# Editing a minibinder against bacterial 2-C-methyl-D-erythritol 2,4-cyclodiphosphate synthase

Target sequence: MTHRVGIGYDIHRLEAGDGVVIAGVRVSCPYRVIAHSDGDVVLHALCDALLGAVAAGDLGEHFPDTDAAHRGRDSREFVRAVLALPALAPWRLANLDVNIIAQAPRLAAHKPAMRAALAELFSLPLDCIGLKARTNEGCDAVGEMRALQAQAVVLLERRSPEVRKSGSPEVR

Starting binder sequence: GLRGLNYEKMSKEELLEVLRILHKRLKEAGAPEHDIRSAAAQIKYLRAAGPEEEEEAMYIVILFIKRILRI

Structure prediction before any mutation:
């Protein structure tokens, strides 16, 4: 099998605050995410998608909420740890696609910075970074500004043996 | 009352006054602490918005007002 697909989903409750972190970008708003980490729903969903693509469980299994070492952590650290797992070593990320579901803040102006942050973090060209933002039409907790959520899909491609030539770092 | 107003046509200053009224009413009614802190956060956020952030801040505040008022 030369390709693998993974899907991820994350949701976090909102409370009064001064900003949220989404796809590696801080967005000023009168909310914050209730989470042990920085609560980046996009990066968490992407982690779950990567883990799912190689049948390696989910993010909570790898980084339990009960571990105090995760308190306040930057979610990029979870991404780097997941990408470094032995199960992912035979695979390269070909592309990713993300839905962000948020009634607020509005994300259109932040999409370029978010796509650039994801491209850097995942070592992908911009045209391999899908990023879509939608309201929830006023419905449910997300539509009532009580939660943020994200969905992610990743495509993995089996690495070519030629990429492992001596003197060159592995491409990520 | 507040439920009949057209919030999309209000100025920043008018929205701040509505938020002040809602915040006071939430406290007097003994509303959940989350709602009281949220109203305070909305006031702080809208006051701090500069010209480039004002439209977004007003959008967010209007959503909050409508949620609290259930409209």
């Amino acid at each position: 099998m030369t390709h693998r697909v993974g899907i991820g989903y994350d949701i976090h409750r909102l409370e009064a605050g001064d900003g949220v972190v989404i796809a590696g970008v801080r967005v000023s708003c009168p909310y914050r995410v209730i989470a042990h980490s920085d609560g980046d729903v996009v990066l968490h969903a992407l982690c779950d998608a990567l883990l799912g693509a190689v049948a390696a469980g989910d993010l909570g299994e790898h980084f339990p909420d009960t571990d105090a070492a995760h308190r306040g952590r930057d979610s990029r650290e979870f991404v780097r740890a997941v990408l470094a797992l032995p199960a992912l070593a035979p695979w390269r990320l070909a592309n990713l696609d993300v839905n962000i579901i948020a009634q607020a803040p509005r994300l259109a102006a932040h999409k370029p910075a978010m796509r650039a942050a994801l491209a850097e973090l995942f070592s992908l060209p911009l045209d391999c970074i899908g990023l879509k933002a939608r309201t929830n039409e006023g419905c449910d907790a997300v539509g009532e500004m009580r939660a943020l959520q994200a969905q992610a899909v990743v495509l993995l491609e089996r690495r070519s043996p030629e990429v492992r030539k001596s003197g060159s770092p592995e491409v990520r | 009352g507040l439920r009949g107003l057209n919030y999309e046509k209000m100025s920043k200053e008018e929205l701040l006054e509505v938020l002040r009224i809602l915040h006071k009413r939430l406290k007097e009614a003994g509303a959940p602490e989350h709602d009281i802190r949220s109203a305070a956060a909305q006031i702080k956020y809208l006051r701090a918005a500069g010209p480039e952030e004002e439209e977004e801040a007003m959008y967010i505040v209007i959503l909050f007002i409508k949620r609290i008022l259930r409209i």

All structures and binding changes described here were computed by a model that judges predicted interfaces, and none was measured.

## 1. S38I, E56D and I60K

The starting design served as the first parent. Its Ser38, in helix 2, grazed target Ala16. In helix 3, Glu56 held target Arg106 through a salt bridge and a backbone hydrogen bond, while Ile60 rested on target Pro30, Tyr31, Ala104 and Pro105.

The candidate came out far behind in the prediction, with no reliable pose. Placing a charged lysine against that largely nonpolar patch may have been costly, and the shorter aspartate may have struggled to reach Arg106.

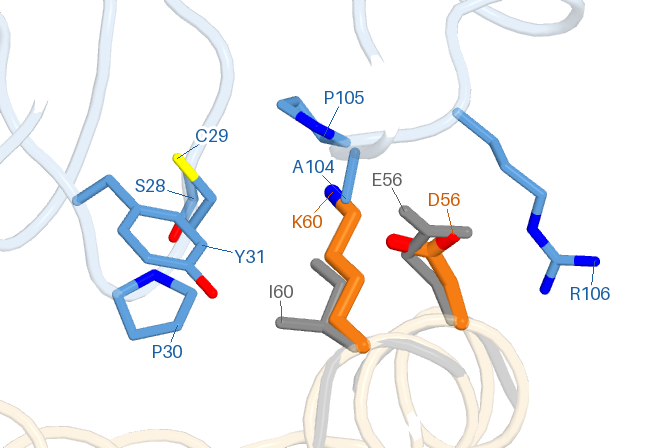
I60K and E56D laid onto the parent's pose near target Pro30, Tyr31 and Arg106, with old side chains gray, new ones orange and target residues blue. Dashes in these pictures mark polar contacts in a single prediction; the description keeps to bonds found in a majority of the models.

## 2. Q42M, Y45D and I60K

Binder Gln42, in helix 2, touched target Pro30 and hydrogen-bonded to Tyr31. Nearby, binder Tyr45 covered target Ser28, Cys29 and Pro30 and bonded to the Ser28 backbone. Binder Ile60 met the same proline from helix 3.

By the model, this candidate was much less likely to bind, and its placement was uncertain. Two new charges around target Pro30 probably suited that greasy surface poorly.

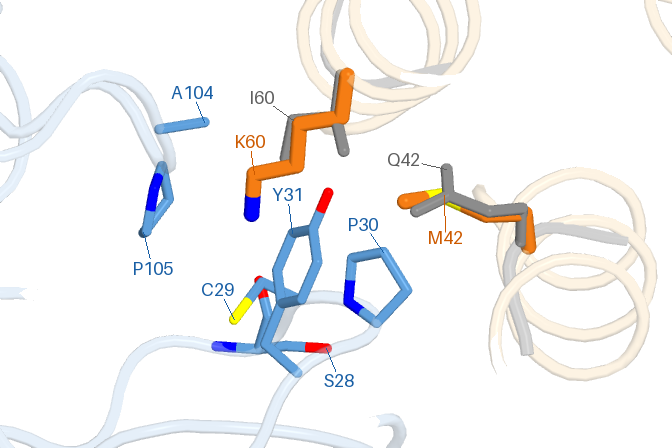
I60K and Q42M laid onto the parent's pose beside target Pro30, Tyr31, Ala104 and Pro105.

## 3. S38A, A41P and L63W

In the parent, Ser38 brushed target Ala16 and Ala41 sat against it. Binder Leu63, in helix 3, contacted target Gln103 and Met145.

The predicted effect was strongly negative, and no dependable complex emerged. Proline could have distorted helix 2, since it lacks the backbone hydrogen a helix needs, or tryptophan could have been too bulky.

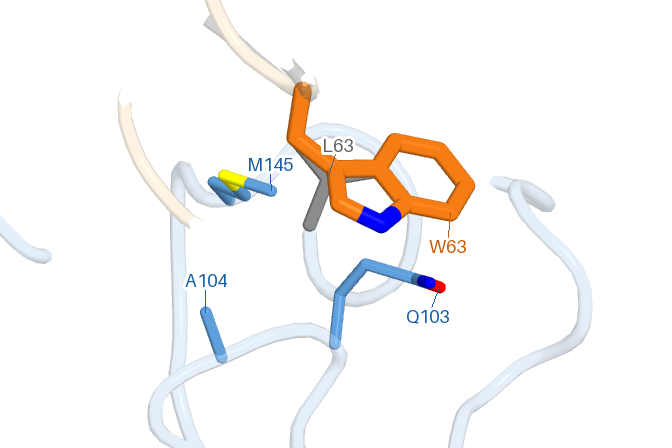
L63W beside target Gln103, Ala104 and Met145.

## 4. S38I, F64L and R67N

Binder Ser38 only skimmed target Ala16, and Phe64 in helix 3 had no lasting partner. Binder Arg67 lay against target Glu144 and hydrogen-bonded to its backbone.

This candidate was inferior by the score. Ile38 reached target Glu15, Ala16 and Tyr31, Leu64 grazed Met145, and Asn67 preserved the arginine's contacts. Binder His34 also gained a hydrogen bond to the backbone of target Leu14. These added contacts did not explain the decline.

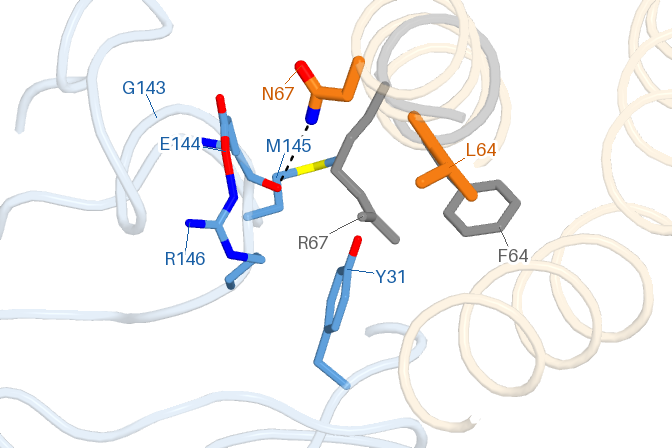
R67N and F64L near target Tyr31, Glu144, Met145 and Arg146.

## 5. A41R, Y45F and E55L

Binder Ala41 touched target Ala16, Tyr45 lay along Ser28 to Pro30, and Glu55 in helix 3 just reached target Arg106.

The edits were predicted to be very harmful, leaving no trustworthy pose. Phenylalanine lacks tyrosine's hydrogen-bonding hydroxyl, and the other two edits made the binder more positive, with an acid lost near target Arg106. Either change might have contributed.

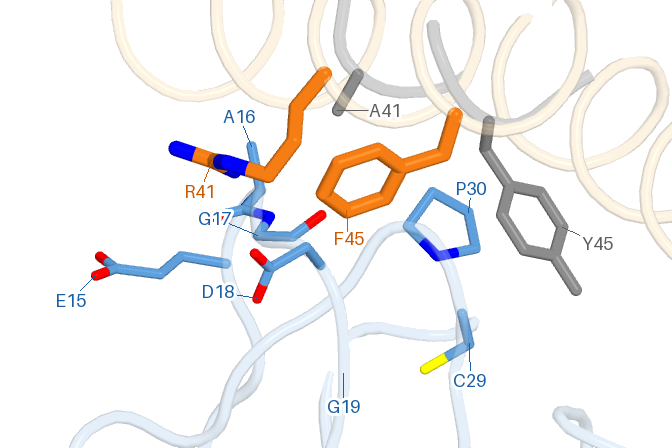
Y45F and A41R laid onto the parent's pose near target Ala16, Gly17, Cys29 and Pro30.

## 6. A41R and L63M

The parent's small Ala41 met target Ala16, while its Leu63 spanned target Gln103 and Met145.

The model judged this candidate less likely to bind. Arg41 spread over target Ala16, Gly17 and Pro30, but Met63 retained only Met145, and binder Tyr45 lost its bond to target Ser28. The long arginine may have nudged helix 2 out of position.

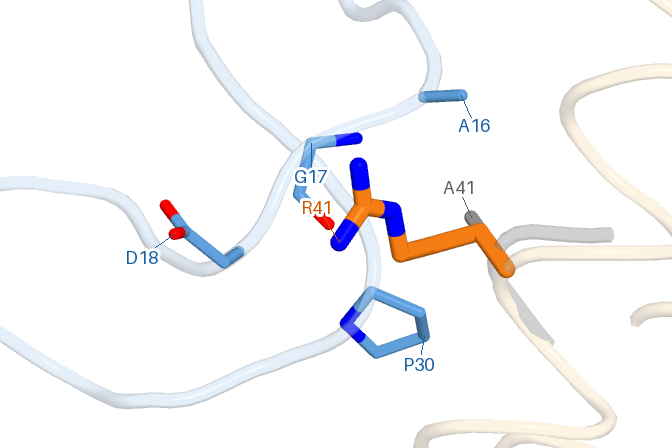
A41R beside target Ala16, Gly17, Asp18 and Pro30.

## 7. H34V and Q42L

Binder His34, in helix 2, lightly touched target Leu14 and Glu15. Binder Gln42 leaned on target Pro30 and hydrogen-bonded to Tyr31.

The prediction put this candidate far behind the parent and offered no convincing pose. Leucine could not replace the glutamine's hydrogen bond, and valine tends to favor helices poorly, but the cause remained unclear.

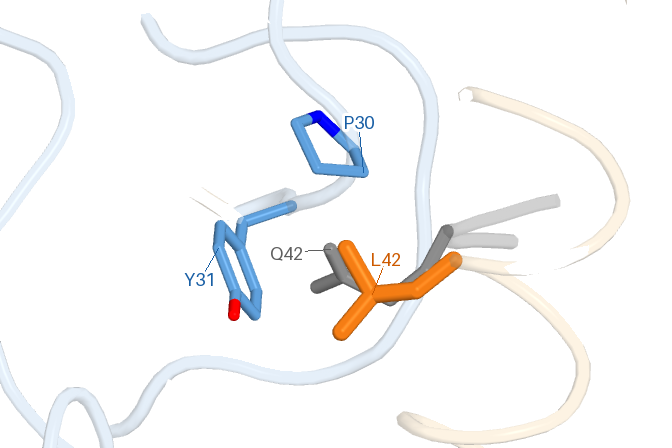
Q42L next to target Pro30 and Tyr31.

## 8. S38M and R67V

Binder Ser38 made only a glancing contact with target Ala16. Binder Arg67 contacted target Glu144, including a hydrogen bond to its backbone.

This candidate was superior by the score and became the parent. Met38 settled against target Glu15, Ala16 and Tyr31, and Val67 stayed on Glu144 without the hydrogen bond. Binder Gln42 also lost its bond to Tyr31.

Better nonpolar packing may have outweighed both losses. However, isoleucine had reached the same residues in candidate 4, so filling this space did not guarantee a gain.

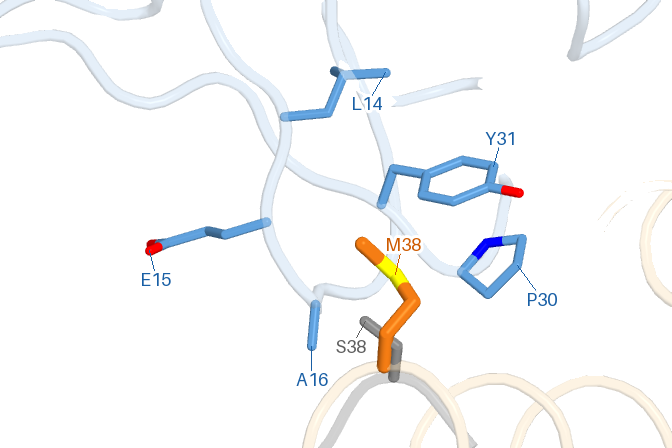
S38M among target Leu14, Glu15, Ala16, Pro30 and Tyr31.

## 9. E55Y, L63M and F64L

In the new parent, Glu55 formed a salt bridge with target Arg106, Leu63 touched target Gln103 and Met145, and Phe64 grazed Met145.

The predicted effect was large and negative. Tyr55 found no stable partner, Met63 kept only Gln103, and Leu64 still only grazed Met145. Binder Ile60 also slipped off target Tyr31. Losing a charge pair along with some packing plausibly loosened the hold of helix 3.

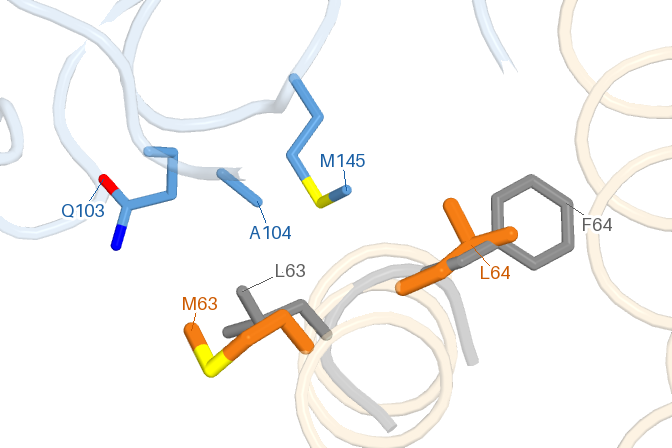
L63M and F64L near target Gln103, Ala104 and Met145.

## 10. A41L and Y45V

On helix 2 of the binder, Ala41 abutted target Ala16, and Tyr45 covered Ser28 to Pro30 with a hydrogen bond to the Ser28 backbone.

Binding became far less likely, by the model, which could not place the candidate with confidence. Valine was probably too small to replace the ring, while leucine may have crowded the space alanine had occupied.

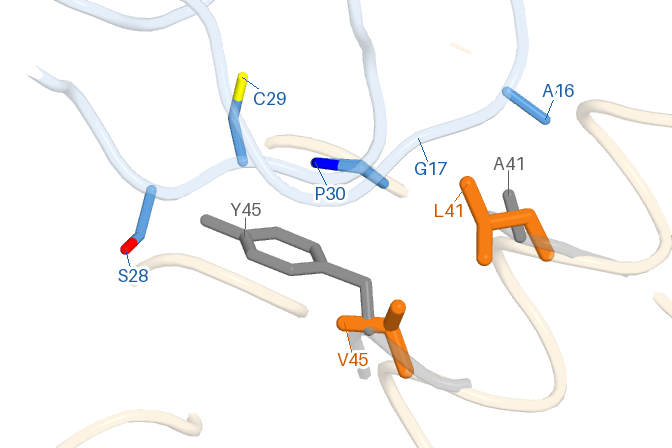
A41L and Y45V near target Ala16, Gly17, Ser28, Cys29 and Pro30.

## 11. Q42M, E56R and V67T

Binder Gln42 rested on target Pro30, and Val67 on target Glu144. Binder Glu56 engaged both the charge and the backbone of target Arg106.

This candidate was greatly inferior by the score. Met42 added contact with target Tyr31 and Thr67 stayed on Glu144, but Arg56 abandoned Arg106 and merely brushed target His110. Turning an attraction into a likely repulsion seemed the main problem.

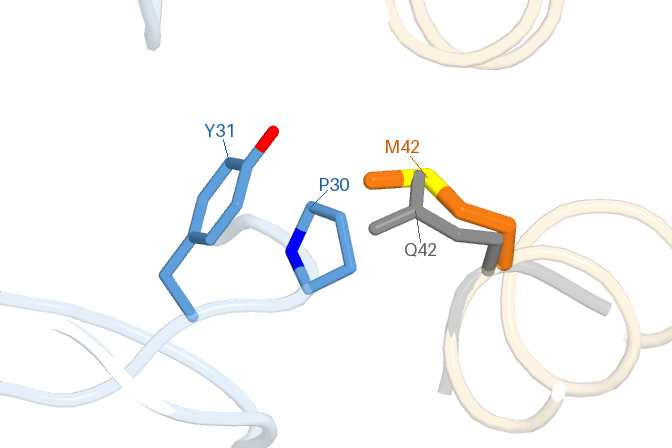
Q42M beside target Pro30 and Tyr31.

## 12. H34Y, M38A and Q42H

Binder His34 contacted target Glu15, Met38 lay across Glu15, Ala16 and Tyr31, and Gln42 touched Pro30.

The edits were predicted to be harmless but no real help, so the parent stayed. Ala38 only skimmed Ala16, and binder Ile60 lost Tyr31. In exchange, His42 touched Pro30 and Tyr31 and hydrogen-bonded to the latter, Tyr34 met target Arg146, and binder Asp35 formed a salt bridge with that arginine. The gains and losses may have cancelled.

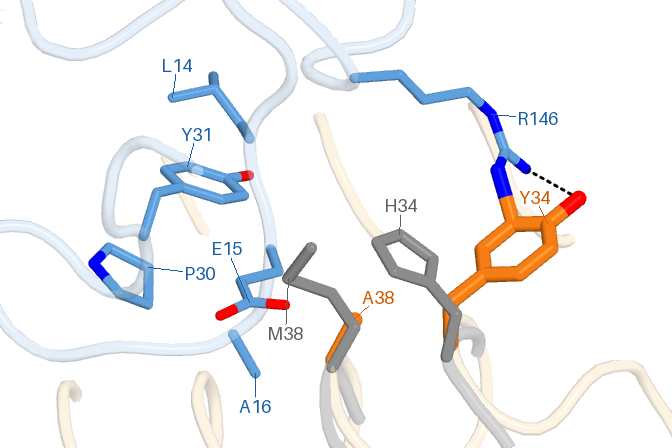
M38A and H34Y near target Glu15, Ala16, Tyr31 and Arg146.

## 13. R3K, Y59H and F64E

Binder Arg3 sat in a loop without steady target contact. In helix 3, Tyr59 lay on target Arg106 and hydrogen-bonded to the Gln103 backbone, while Phe64 barely reached Met145.

The candidate came out ahead in the prediction and replaced the parent. Lys3 remained unengaged, and His59 both touched and hydrogen-bonded to Arg106. Glu64 lay against Met145, bonded to target Tyr31 and formed a salt bridge with target Arg146, which binder Met38 now touched too.

An acid appeared to suit these polar partners better than a loosely placed ring, although F64E was never tested alone.

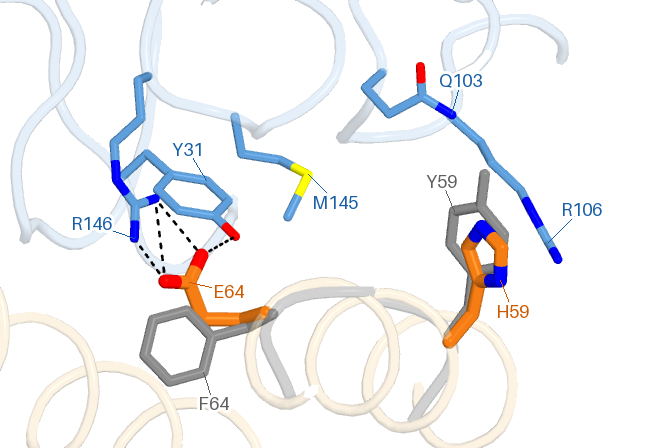
Y59H and F64E among target Tyr31, Gln103, Arg106, Met145 and Arg146.

## 14. H34G, A48G and I60T

In helix 2, binder His34 touched target Glu15, while Ala48 had no regular partner. Binder Ile60 covered target Pro30, Tyr31, Ala104 and Pro105.

The predicted effect was positive, and all three edits passed into the next parent. Neither glycine held a target contact. Thr60 retained Pro30, Tyr31 and Ala104 but lost Pro105, and binder His59 gave up its hydrogen bond to target Arg106.

The contacts did not account for the gain. Threonine, compact and branched like isoleucine, may simply have been tolerated here.

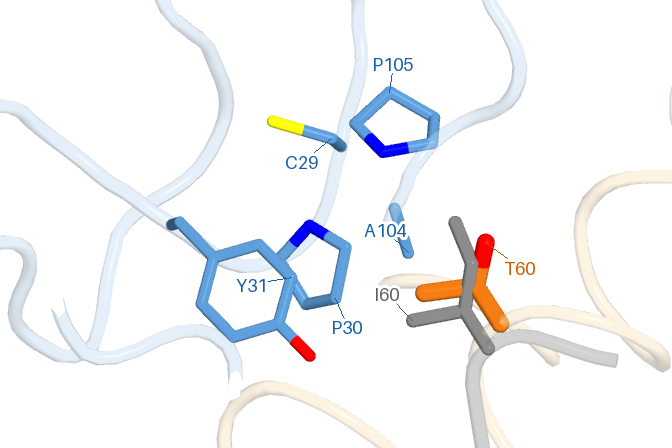
I60T against target Cys29, Pro30, Tyr31, Ala104 and Pro105.

## 15. A41G, Q42F and Y45H

Along helix 2, binder Ala41 touched target Ala16, Gln42 touched Pro30, and Tyr45 rested on Cys29 and Pro30.

The candidate fell far behind in the prediction. Gly41 left Ala16 and only grazed Pro30, His45 kept the tyrosine's partners, and Phe42 extended across target Pro30, Tyr31 and Met145. Binder Asp35 gained a salt bridge to target Arg146, and Glu56 reached target Pro105.

However, binder Thr60 lost Tyr31, and Glu64 lost both its Tyr31 bond and its Met145 contact. The large phenylalanine may have displaced these helix 3 residues.

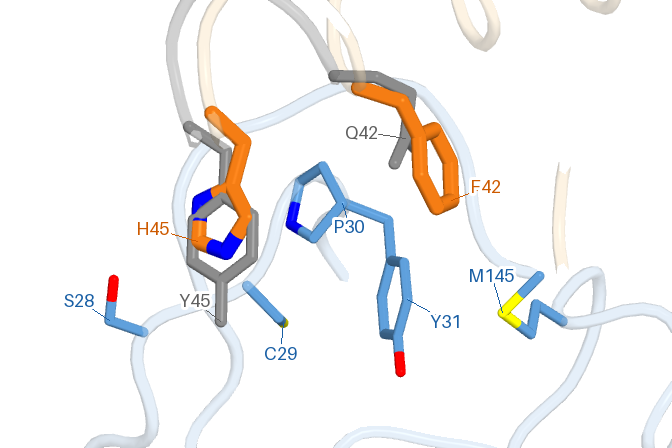
Y45H and Q42F near target Ser28, Cys29, Pro30, Tyr31 and Met145.

## 16. E56L and E64R

Binder Glu56 was paired with target Arg106. Binder Glu64 was paired with target Arg146 and also engaged Tyr31 and Met145.

These edits were predicted to be severely harmful, and no credible pose remained. Neither salt bridge could survive them, and the new Arg64 probably repelled target Arg146.

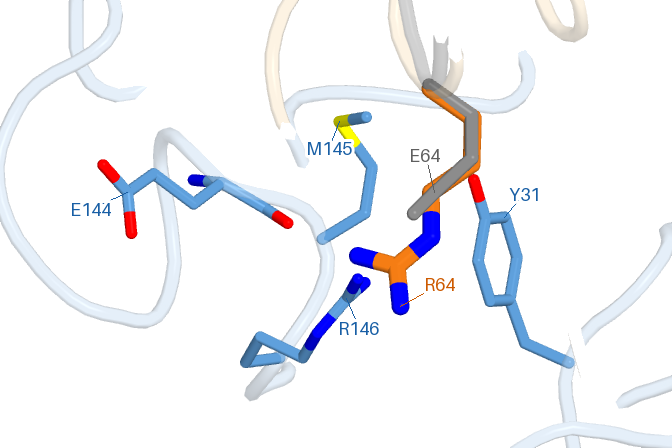
E64R laid onto the parent's pose near target Tyr31, Glu144, Met145 and Arg146.

## The best design and what the predictions favored

Candidate 14 was the best overall. It carried R3K, H34G, S38M, A48G, Y59H, I60T, F64E and R67V, was far superior to the starting design by the score, and had a confidently predicted interface.

Final binder sequence: GLKGLNYEKMSKEELLEVLRILHKRLKEAGAPEGDIRMAAAQIKYLRGAGPEEEEEAMHTVILEIKVILRI

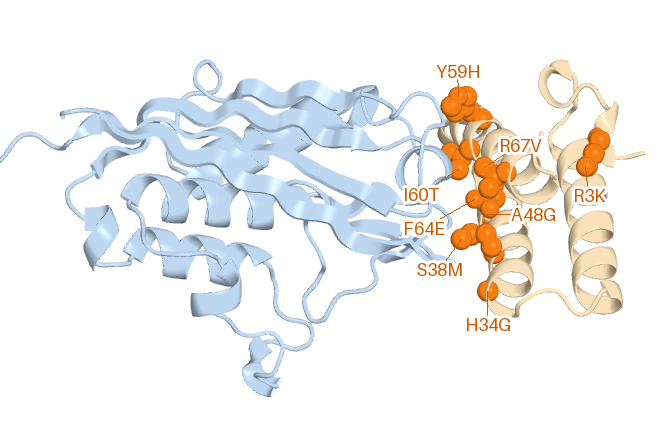
The final complex, with the target pale blue, the binder pale orange and side chains that differ from the start as orange spheres.

Edits always came in groups, so each positional preference was an inference. Above all, the predictions favored acids facing two target arginines: binder Glu55 and Glu56 at Arg106, and Glu64 at Arg146, where it also bonded to Tyr31.

They also favored close, uncharged packing around target Ala16, Pro30 and Tyr31. This came from a flexible Met38, a small Ala41, a medium-sized polar Gln42, an aromatic Tyr45 and a compact Thr60. Further along the binder, His59 lay on target Arg106, Leu63 on Met145 and Val67 on Glu144.

Every candidate that replaced binder Ala41, Tyr45, Glu55, Glu56 or Leu63 did worse in the prediction. The changes to avoid, by the model, were positive charge facing the target's arginines, new charges against its Pro30 patch, proline within helix 2, and bulky side chains that gained contacts at their neighbors' expense.